# A nanobody against ribosomal protein bS6

The target is small ribosomal subunit protein bS6 from a PVC group bacterium: MRRYEAMVIFPGEMDTEQLNAAVEAVRKEVEAAGGTVDNVTRMGKRTFARILQSPRKLAEGYYVLYELRLDPAKVDALRGRLALRDEVYRVQIVRIEEREQAAGSVRSKDEPGEAVGAEADKR

The starting nanobody: QVQLQESGGGLVQPGGSLRLSCTASESTALIYIMGWYRQISGKERELVARIILENGNADYSDSVKGRFTITRDNTKNTVYLQMNSLKRGDTAVYYCNARVFEDFTREDIWGQGTQVTVSS

This is the structural model for those sequences.
Amino acid sequence: MRRYEAMVIFPGEMDTEQLNAAVEAVRKEVEAAGGTVDNVTRMGKRTFARILQSPRKLAEGYYVLYELRLDPAKVDALRGRLALRDEVYRVQIVRIEEREQAAGSVRSKDEPGEAVGAEADKR
Amino acid sequence: QVQLQESGGGLVQPGGSLRLSCTASESTALIYIMGWYRQISGKERELVARIILENGNADYSDSVKGRFTITRDNTKNTVYLQMNSLKRGDTAVYYCNARVFEDFTREDIWGQGTQVTVSS
């Protein structure tokens, strides 16, 4: 079990009931993968700066932060399951690292277990 | 792009206190977590404290629990690290960190680092 943070973006046109159901559905997916959700923080609805480049031409999204514990071997499968849900516009899962490289800015790619700002994924 | 302004730090005797601050520049980006890492000479950078800006939930490394307190002032885009009961082992460069989203892109932003020296 390792600690992860996941940011999930839901479409901004959802009403309250739809959003609540979507937030809970993501929690259930984490639990079905054998994980535990320690906290859920709703960051609110935000307007996208690049509306025309968004895949569904969404103007706004709800940003929801999940703090979770999960077996590292299950992270790719969880990410895949979440990305297939109609109500999930974007998901990004990063590991909470206790240690970081001392280099300045480090780009994070969409890779499991890598700390935010870490080097590109190794294969 | 978000920029971080760090202040505080310096030389203090064991048992003393210091307060670090870190202010994020205004931006359209979502700044959702801020905190400090430290680098002890010859070692990797390690987490000290982090705080979720929306709700104030904080997380600390075991080595600083009970001695350090991270707080936020969202009206100033500023976080503070109150460092009490300082020990020689707390001597390090302390780096402010901010985790941000710009639309769909996540970034880590780092400060330049602030020296804290605990010496008698």

The site is a face of the target's β-sheet and its adjoining loops. On the target, Met7, Met43, Tyr63 and Leu65 form a hydrophobic patch beside the charged Arg3, Glu5 and Glu67.

All structures and binding changes here come from computation, not measurement. Numbering runs sequentially along each chain rather than by an antibody scheme, and residues belong to the binder unless labelled as the target's. Each design is built on and compared with the reference, the best so far. Substitutions carry forward only when a design becomes the reference.

## CDR1 and the other binding loops

Q: Would you expect Ile33→Tyr, Phe104→Leu and Arg106→Tyr to help this binder engage the target?

A: No, they are predicted to hinder it greatly. In the reference, Ile33 only grazes the target, Phe104 lies against target Phe48, Tyr89 and Arg90, and Arg106 meets target Val94. The variant has no reliable pose, so the cause cannot be traced.

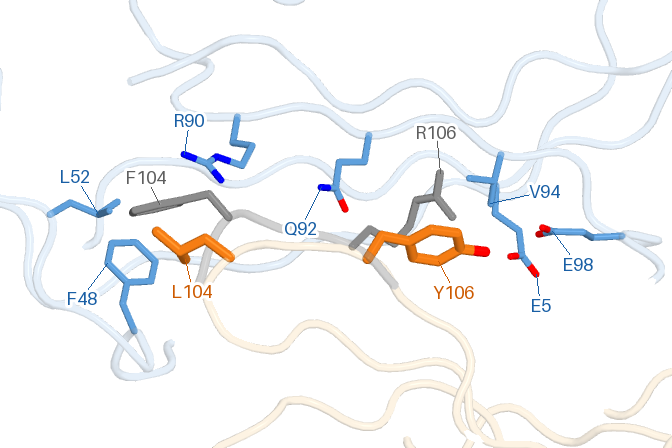
Phe104→Leu and Arg106→Tyr near target Phe48, Arg90 and Val94, with old side chains gray, new ones orange and target residues blue. Each close-up shows one of several predicted models, with close polar atoms joined by dashes; some don't hold up in repeat predictions, and the text doesn't count them.

Q: How would you characterise the impact of Tyr32→Lys on the bound state?

A: It is predicted to be strongly destabilised, with no dependable pose. The CDR1 tyrosine rests on target Met7, Met43 and Leu65, a greasy surface that probably suits a ring better than a charged amine.

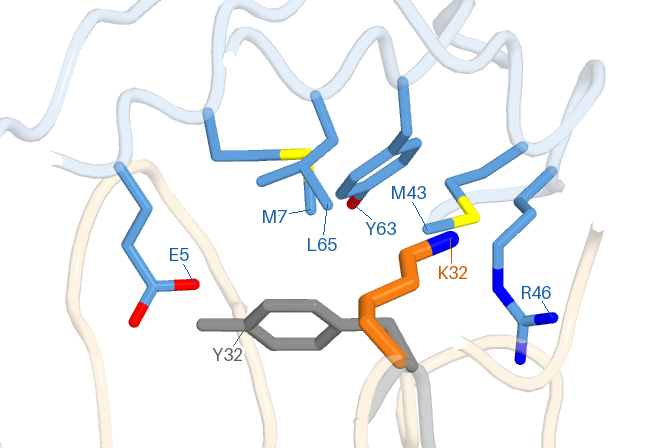
Tyr32→Lys, laid onto the reference pose, near target Met7, Met43 and Leu65.

Q: If we introduce Leu30→Tyr, should we expect the binder to improve?

A: No, expect a decline. Leu30 fits against target Met43, Arg46 and Tyr63. The tyrosine variant's placement is uncertain, but its larger, rigid ring may crowd this spot.

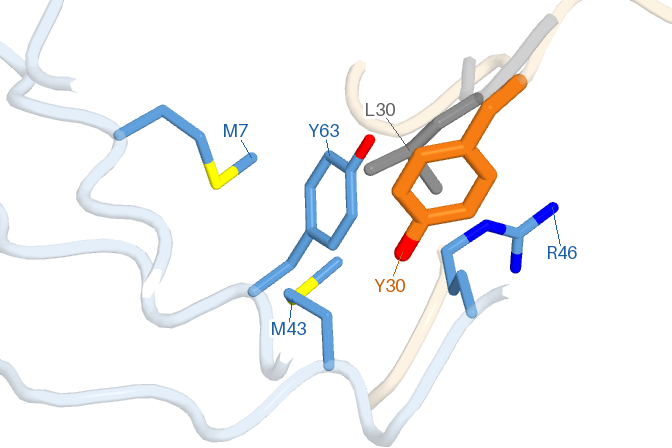
Leu30→Tyr near target Met43, Arg46 and Tyr63.

Q: Should Ala29→Tyr, Leu30→Tyr and Arg50→Lys help engagement?

A: No, the prediction is much weaker engagement, without a trustworthy pose. Ala29's backbone normally hydrogen-bonds to target Arg46, while Arg50 in CDR2 forms a salt bridge with target Glu5. Tyr30 is already unfavorable alone, and the other two substitutions cannot be separated.

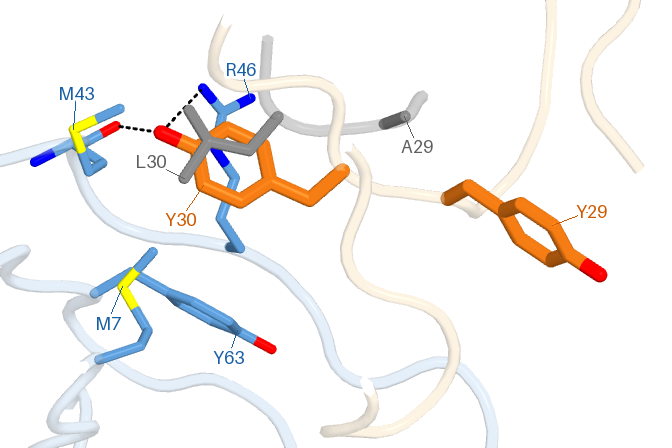
Ala29→Tyr and Leu30→Tyr near target Met43, Arg46 and Tyr63.

## CDR3 and its neighbours on the sheet

Q: What do Thr28→Tyr and Phe101→Trp do to the bound state?

A: Its predicted stability is essentially unaltered. Tyr28 keeps the backbone hydrogen bond to target Arg46 and adds target Ala49. Trp101 retains target Met7, Tyr63 and Gln92 and also reaches target Ile9 and Arg90. The pose shifts, and the extra contact brings no evident benefit.

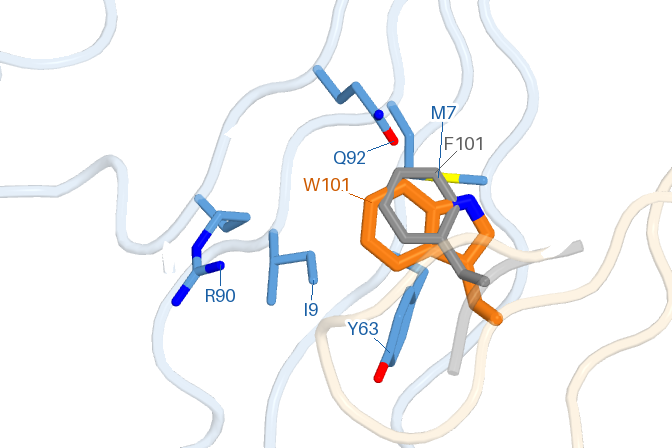
Phe101→Trp among target Met7, Ile9, Tyr63, Arg90 and Gln92.

Q: Should we expect improvement from Leu30→Ile, Asp103→Glu and Arg106→Thr?

A: No, a decline is expected. Ile30 loses target Met43, while Thr106 keeps target Val94. Glu103 trades aspartate's hydrogen bonds with target Ala49, Arg50 and Tyr63 for a salt bridge to target Arg50. The binder shifts, and CDR1 loses its backbone bonds to target Arg46. These scattered losses may outweigh the new charge pair.

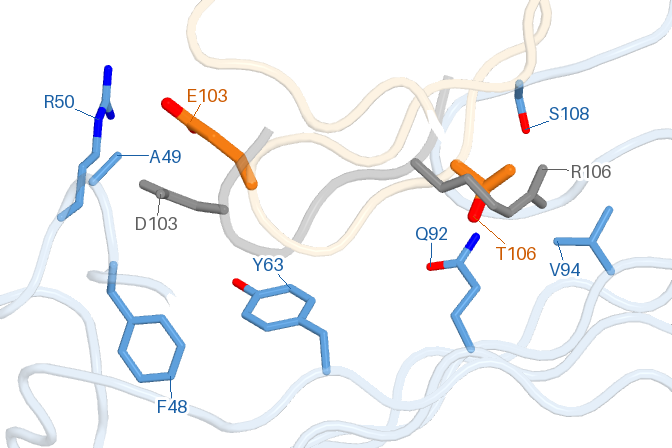
Asp103→Glu and Arg106→Thr near target Ala49, Arg50 and Val94.

Q: Would Leu30→Met, Phe101→Trp and Arg106→Pro help the binder engage?

A: No, predicted engagement seems unaffected. Met30 and Trp101 keep their predecessors' partners, and Pro106 meets target Gln92 instead of Val94. In the shifted pose, Tyr32 gains a hydrogen bond to target Glu5, but CDR1's backbone releases target Arg46. Gains and losses may cancel.

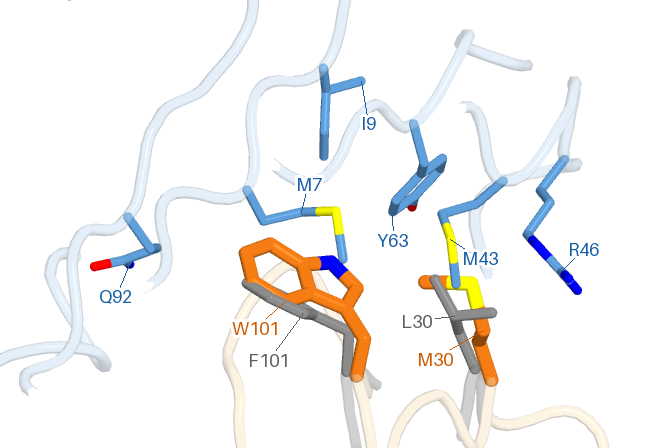
Leu30→Met and Phe101→Trp near target Met7, Met43 and Tyr63.

Q: How does the bound state respond to Tyr32→Phe, Asn57→Tyr and Asp108→Gly?

A: It is greatly destabilised in the prediction, and no convincing pose emerges. Position 32 loses its hydroxyl over the hydrophobic patch. In the reference, Asn57 only brushes target Asn39 and Asp108 has no lasting partner, so the contacts do not explain so large a drop.

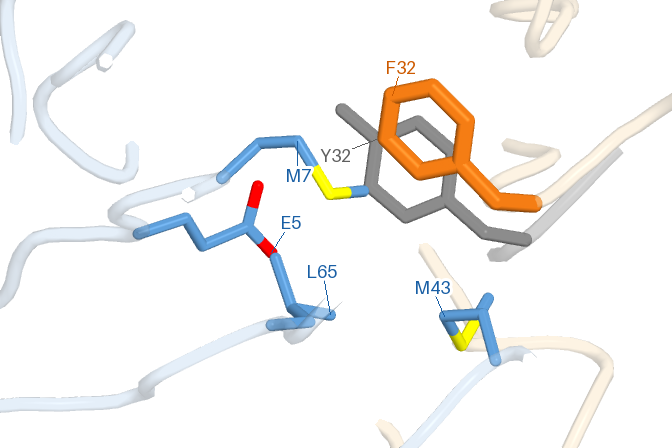
Tyr32→Phe near target Glu5, Met7, Met43 and Leu65.

Q: If we introduce Arg106→Lys alone, should the binder improve?

A: No, expect a steep decline, with no reliable pose. Arginine lies against target Val94, and lysine preserves its charge. Since threonine and proline both allow a pose in other designs, the contacts leave this result unexplained.

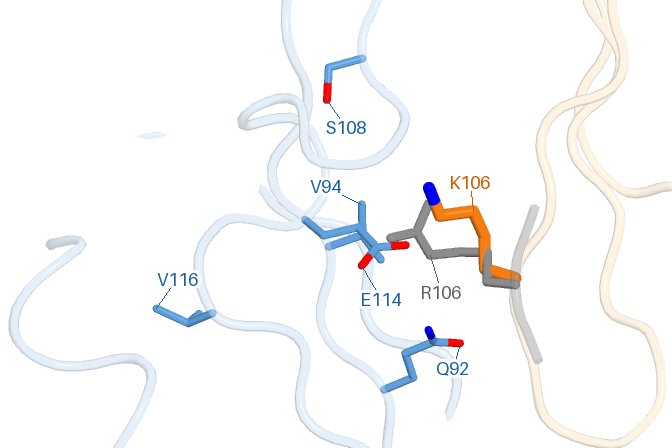
Arg106→Lys near target Gln92 and Val94.

Q: Would you expect Phe101→Met, Arg106→Pro and Asp108→Asn to help engagement?

A: Yes, they are predicted to help greatly, and this design becomes the reference. Met101 keeps target Met7, Tyr63 and Gln92, Pro106 covers target Gln92 and Val94, and Asn108 touches target Val116. Framework Tyr37 and Glu46 gain polar contacts with target Glu97 and Arg99, although two backbone hydrogen bonds elsewhere disappear. Flexible methionine may fit more comfortably while proline stiffens CDR3, but neither is tested alone.

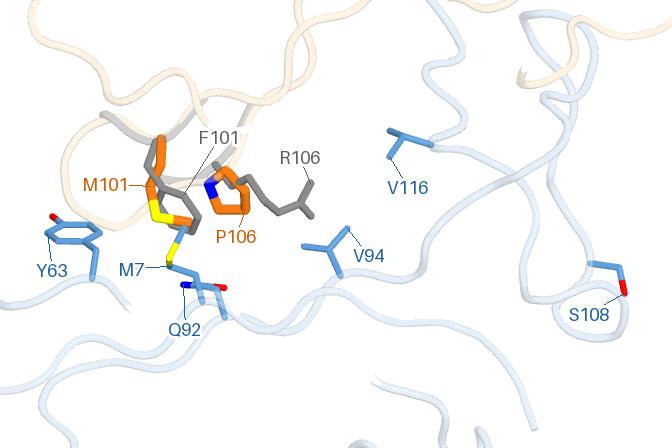
Phe101→Met and Arg106→Pro near target Met7, Tyr63, Gln92 and Val94.

Q: How would you characterise the impact of Ile33→Val and Val100→Ile?

A: The modelled bound state is stabilised, making this the reference. Position 33 still only skims target Glu5 and Leu65, and position 100 has no steady partner. Elsewhere, Arg99 reaches target Val94 and Trp110 meets target Glu100, while Thr28 and Asp103 lose contacts. The benefit may be indirect, through packing within the nanobody.

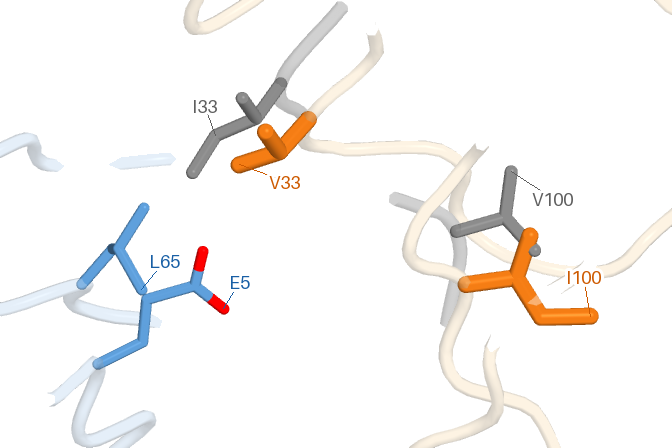
Ile33→Val and Val100→Ile with target Glu5 and Leu65.

## CDR2, the charged patch and the flanking contacts

Q: If we introduce Asn57→Arg, should we expect improvement?

A: Yes, improvement is expected, and this becomes the reference. Asparagine hydrogen-bonds to target Asn39, whereas arginine lies along that residue and forms a salt bridge with target Glu67. Its reach and positive charge probably account for the gain.

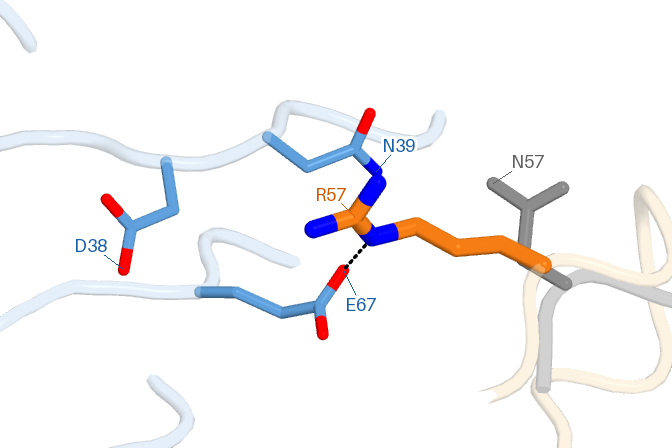
Asn57→Arg near target Asp38, Asn39 and Glu67.

Q: Would Arg50→Leu and Phe104→Trp help this binder engage the target?

A: No, they should hinder predicted engagement severely. Trp104 preserves phenylalanine's contacts. Leu50, however, gives up salt bridges to target Glu5 and Glu67 and packing on target Ile96. Leaving those acids without this partner is the likelier cause.

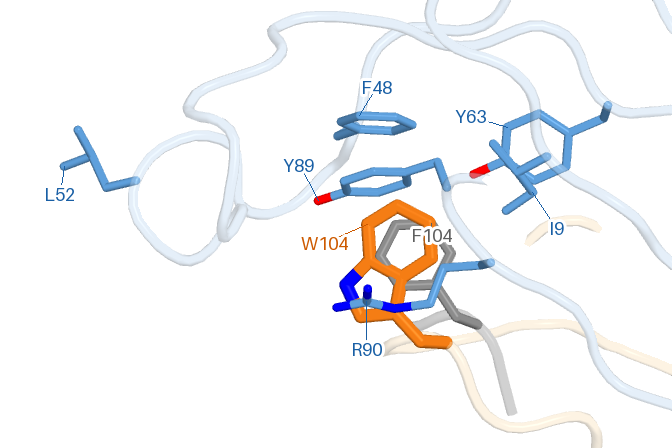
Phe104→Trp among target Ile9, Phe48, Tyr89 and Arg90.

Q: What is the impact of Tyr32→Phe, Arg50→Ser and Ile52→Val on the bound state?

A: The computed complex is strongly destabilised, and the pose moves. Phe32 loses target Met43, Ser50 makes no stable contact, and Val52 keeps target Leu65 but loses Thr41 and Glu67. All three side chains shrink, plausibly costing both packing and charge pairing.

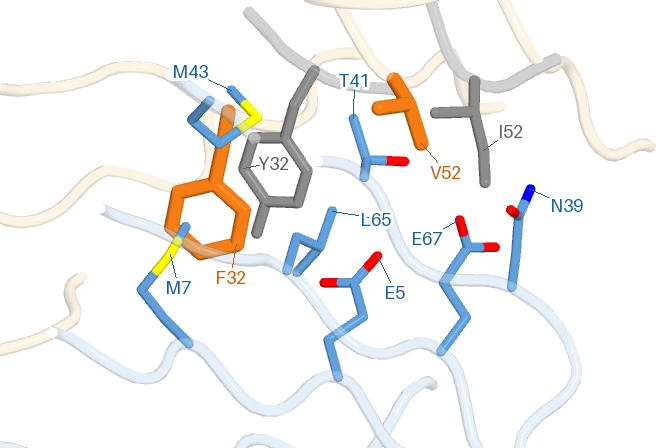
Tyr32→Phe and Ile52→Val near target Thr41, Met43, Leu65 and Glu67.

Q: Should Leu30→Gln improve the binder?

A: No, expect a large decline. Glutamine gains a hydrogen bond to target Arg46 but loses leucine's packing on target Tyr63. A polar amide appears to be a poor replacement for this hydrophobic contact.

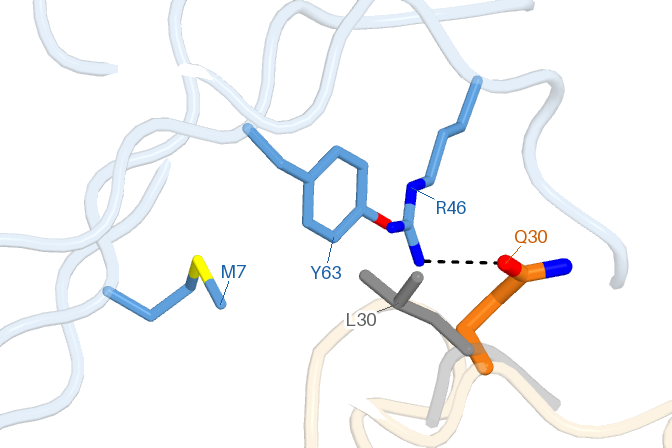
Leu30→Gln near target Met7, Arg46 and Tyr63.

Q: Would you expect Arg50→Ser, Asp103→Asn and Phe104→Met to help?

A: No, modelled engagement is much weaker. Ser50 abandons target Glu5 and Glu67, and neutral Asn103 loses the salt bridge that Asp103 now makes with target Arg50. Met104 retains phenylalanine's contacts, which points toward the missing charges.

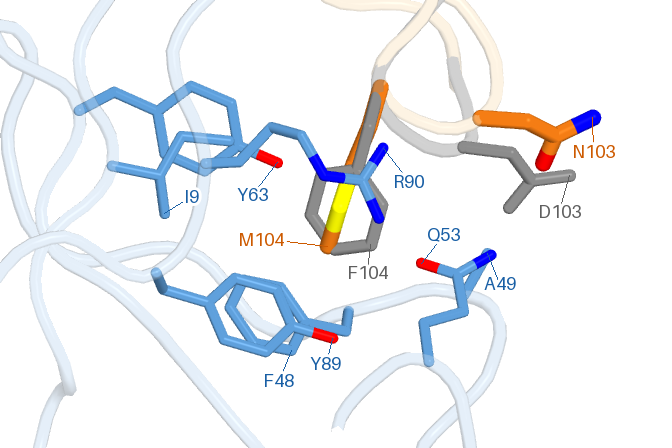
Asp103→Asn and Phe104→Met near target Phe48, Ala49, Tyr89 and Arg90.

Q: How do Arg57→Asn and Glu102→Asp affect the bound state?

A: It is predicted to be destabilised. Asn57 scarcely reaches target Asn39 and loses the bridge to target Glu67, while neither acid at 102 has a steady partner. The pose shifts, and Asp103 regains hydrogen bonds to target Ala49 and Tyr63, apparently without making up for the lost bridge.

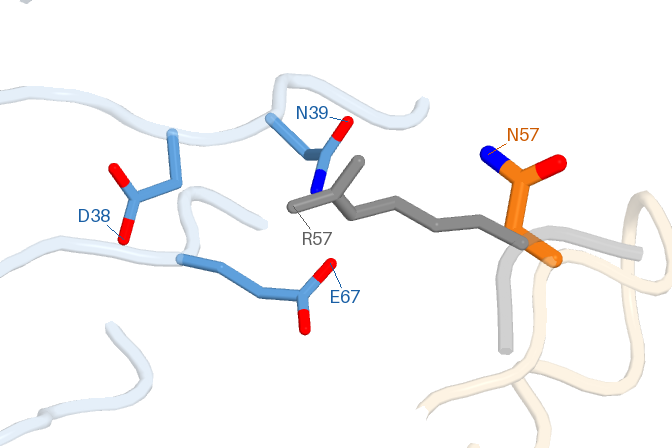
Arg57→Asn near target Asp38, Asn39 and Glu67.

Q: If we introduce Arg57→Lys, should we expect the binder to improve?

A: No, expect no meaningful change. Lysine keeps the contact with target Asn39 and the salt bridge to target Glu67, though it approaches the like-charged target Arg3. Either long, positive side chain seems to serve.

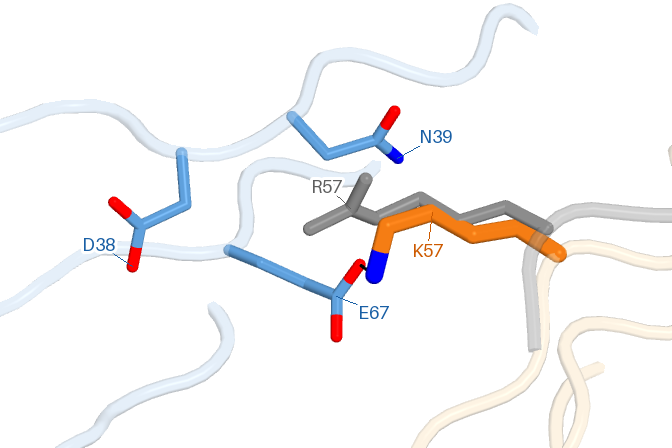
Arg57→Lys near target Asp38, Asn39 and Glu67.

## What this target wants

The best design carries Ile33→Val, Asn57→Arg, Val100→Ile, Phe101→Met, Arg106→Pro and Asp108→Asn. It is predicted to bind far better than the start, with a confidently modelled interface.

Its sequence: QVQLQESGGGLVQPGGSLRLSCTASESTALIYVMGWYRQISGKERELVARIILENGRADYSDSVKGRFTITRDNTKNTVYLQMNSLKRGDTAVYYCNARIMEDFTPENIWGQGTQVTVSS

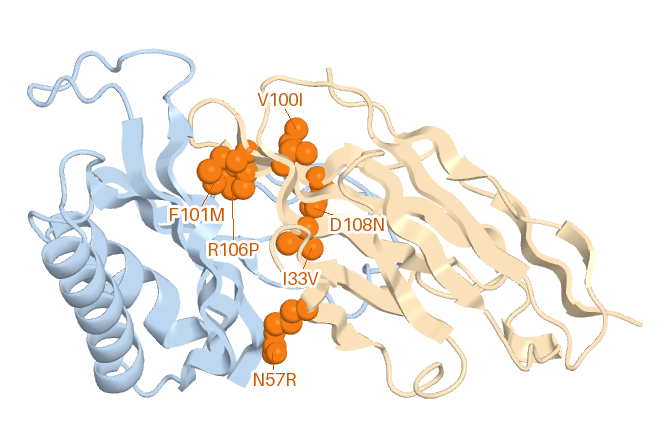
The final complex, with the target pale blue, the binder pale orange and side chains that differ from the start as orange spheres.

The predictions favor hydrophobic cover across the sheet: leucine at 30 against target Tyr63, tyrosine at 32 over target Met7, Met43 and Leu65, and isoleucine at 52 alongside. In CDR3, they favor Met101 and Pro106, as part of a combined change, with a large nonpolar side chain at 104 against target Phe48 and Tyr89.

They also favor complementary charges. Arg50 and Arg99 pair with target Glu5, Arg50 and an arginine or lysine at 57 with target Glu67, Asp59 with target Arg3, and Asp103 with target Arg50. Framework Arg45 and Leu47 add backbone hydrogen bonds to target Glu100 and Glu98.

The clearest things to avoid are glutamine or tyrosine at 30 and lysine at 32 or 106. Every design that replaces the binder's Arg50 is also predicted to bind far worse, although it is never changed alone. Extra bulk or an added hydrogen bond does not by itself ensure better predicted binding.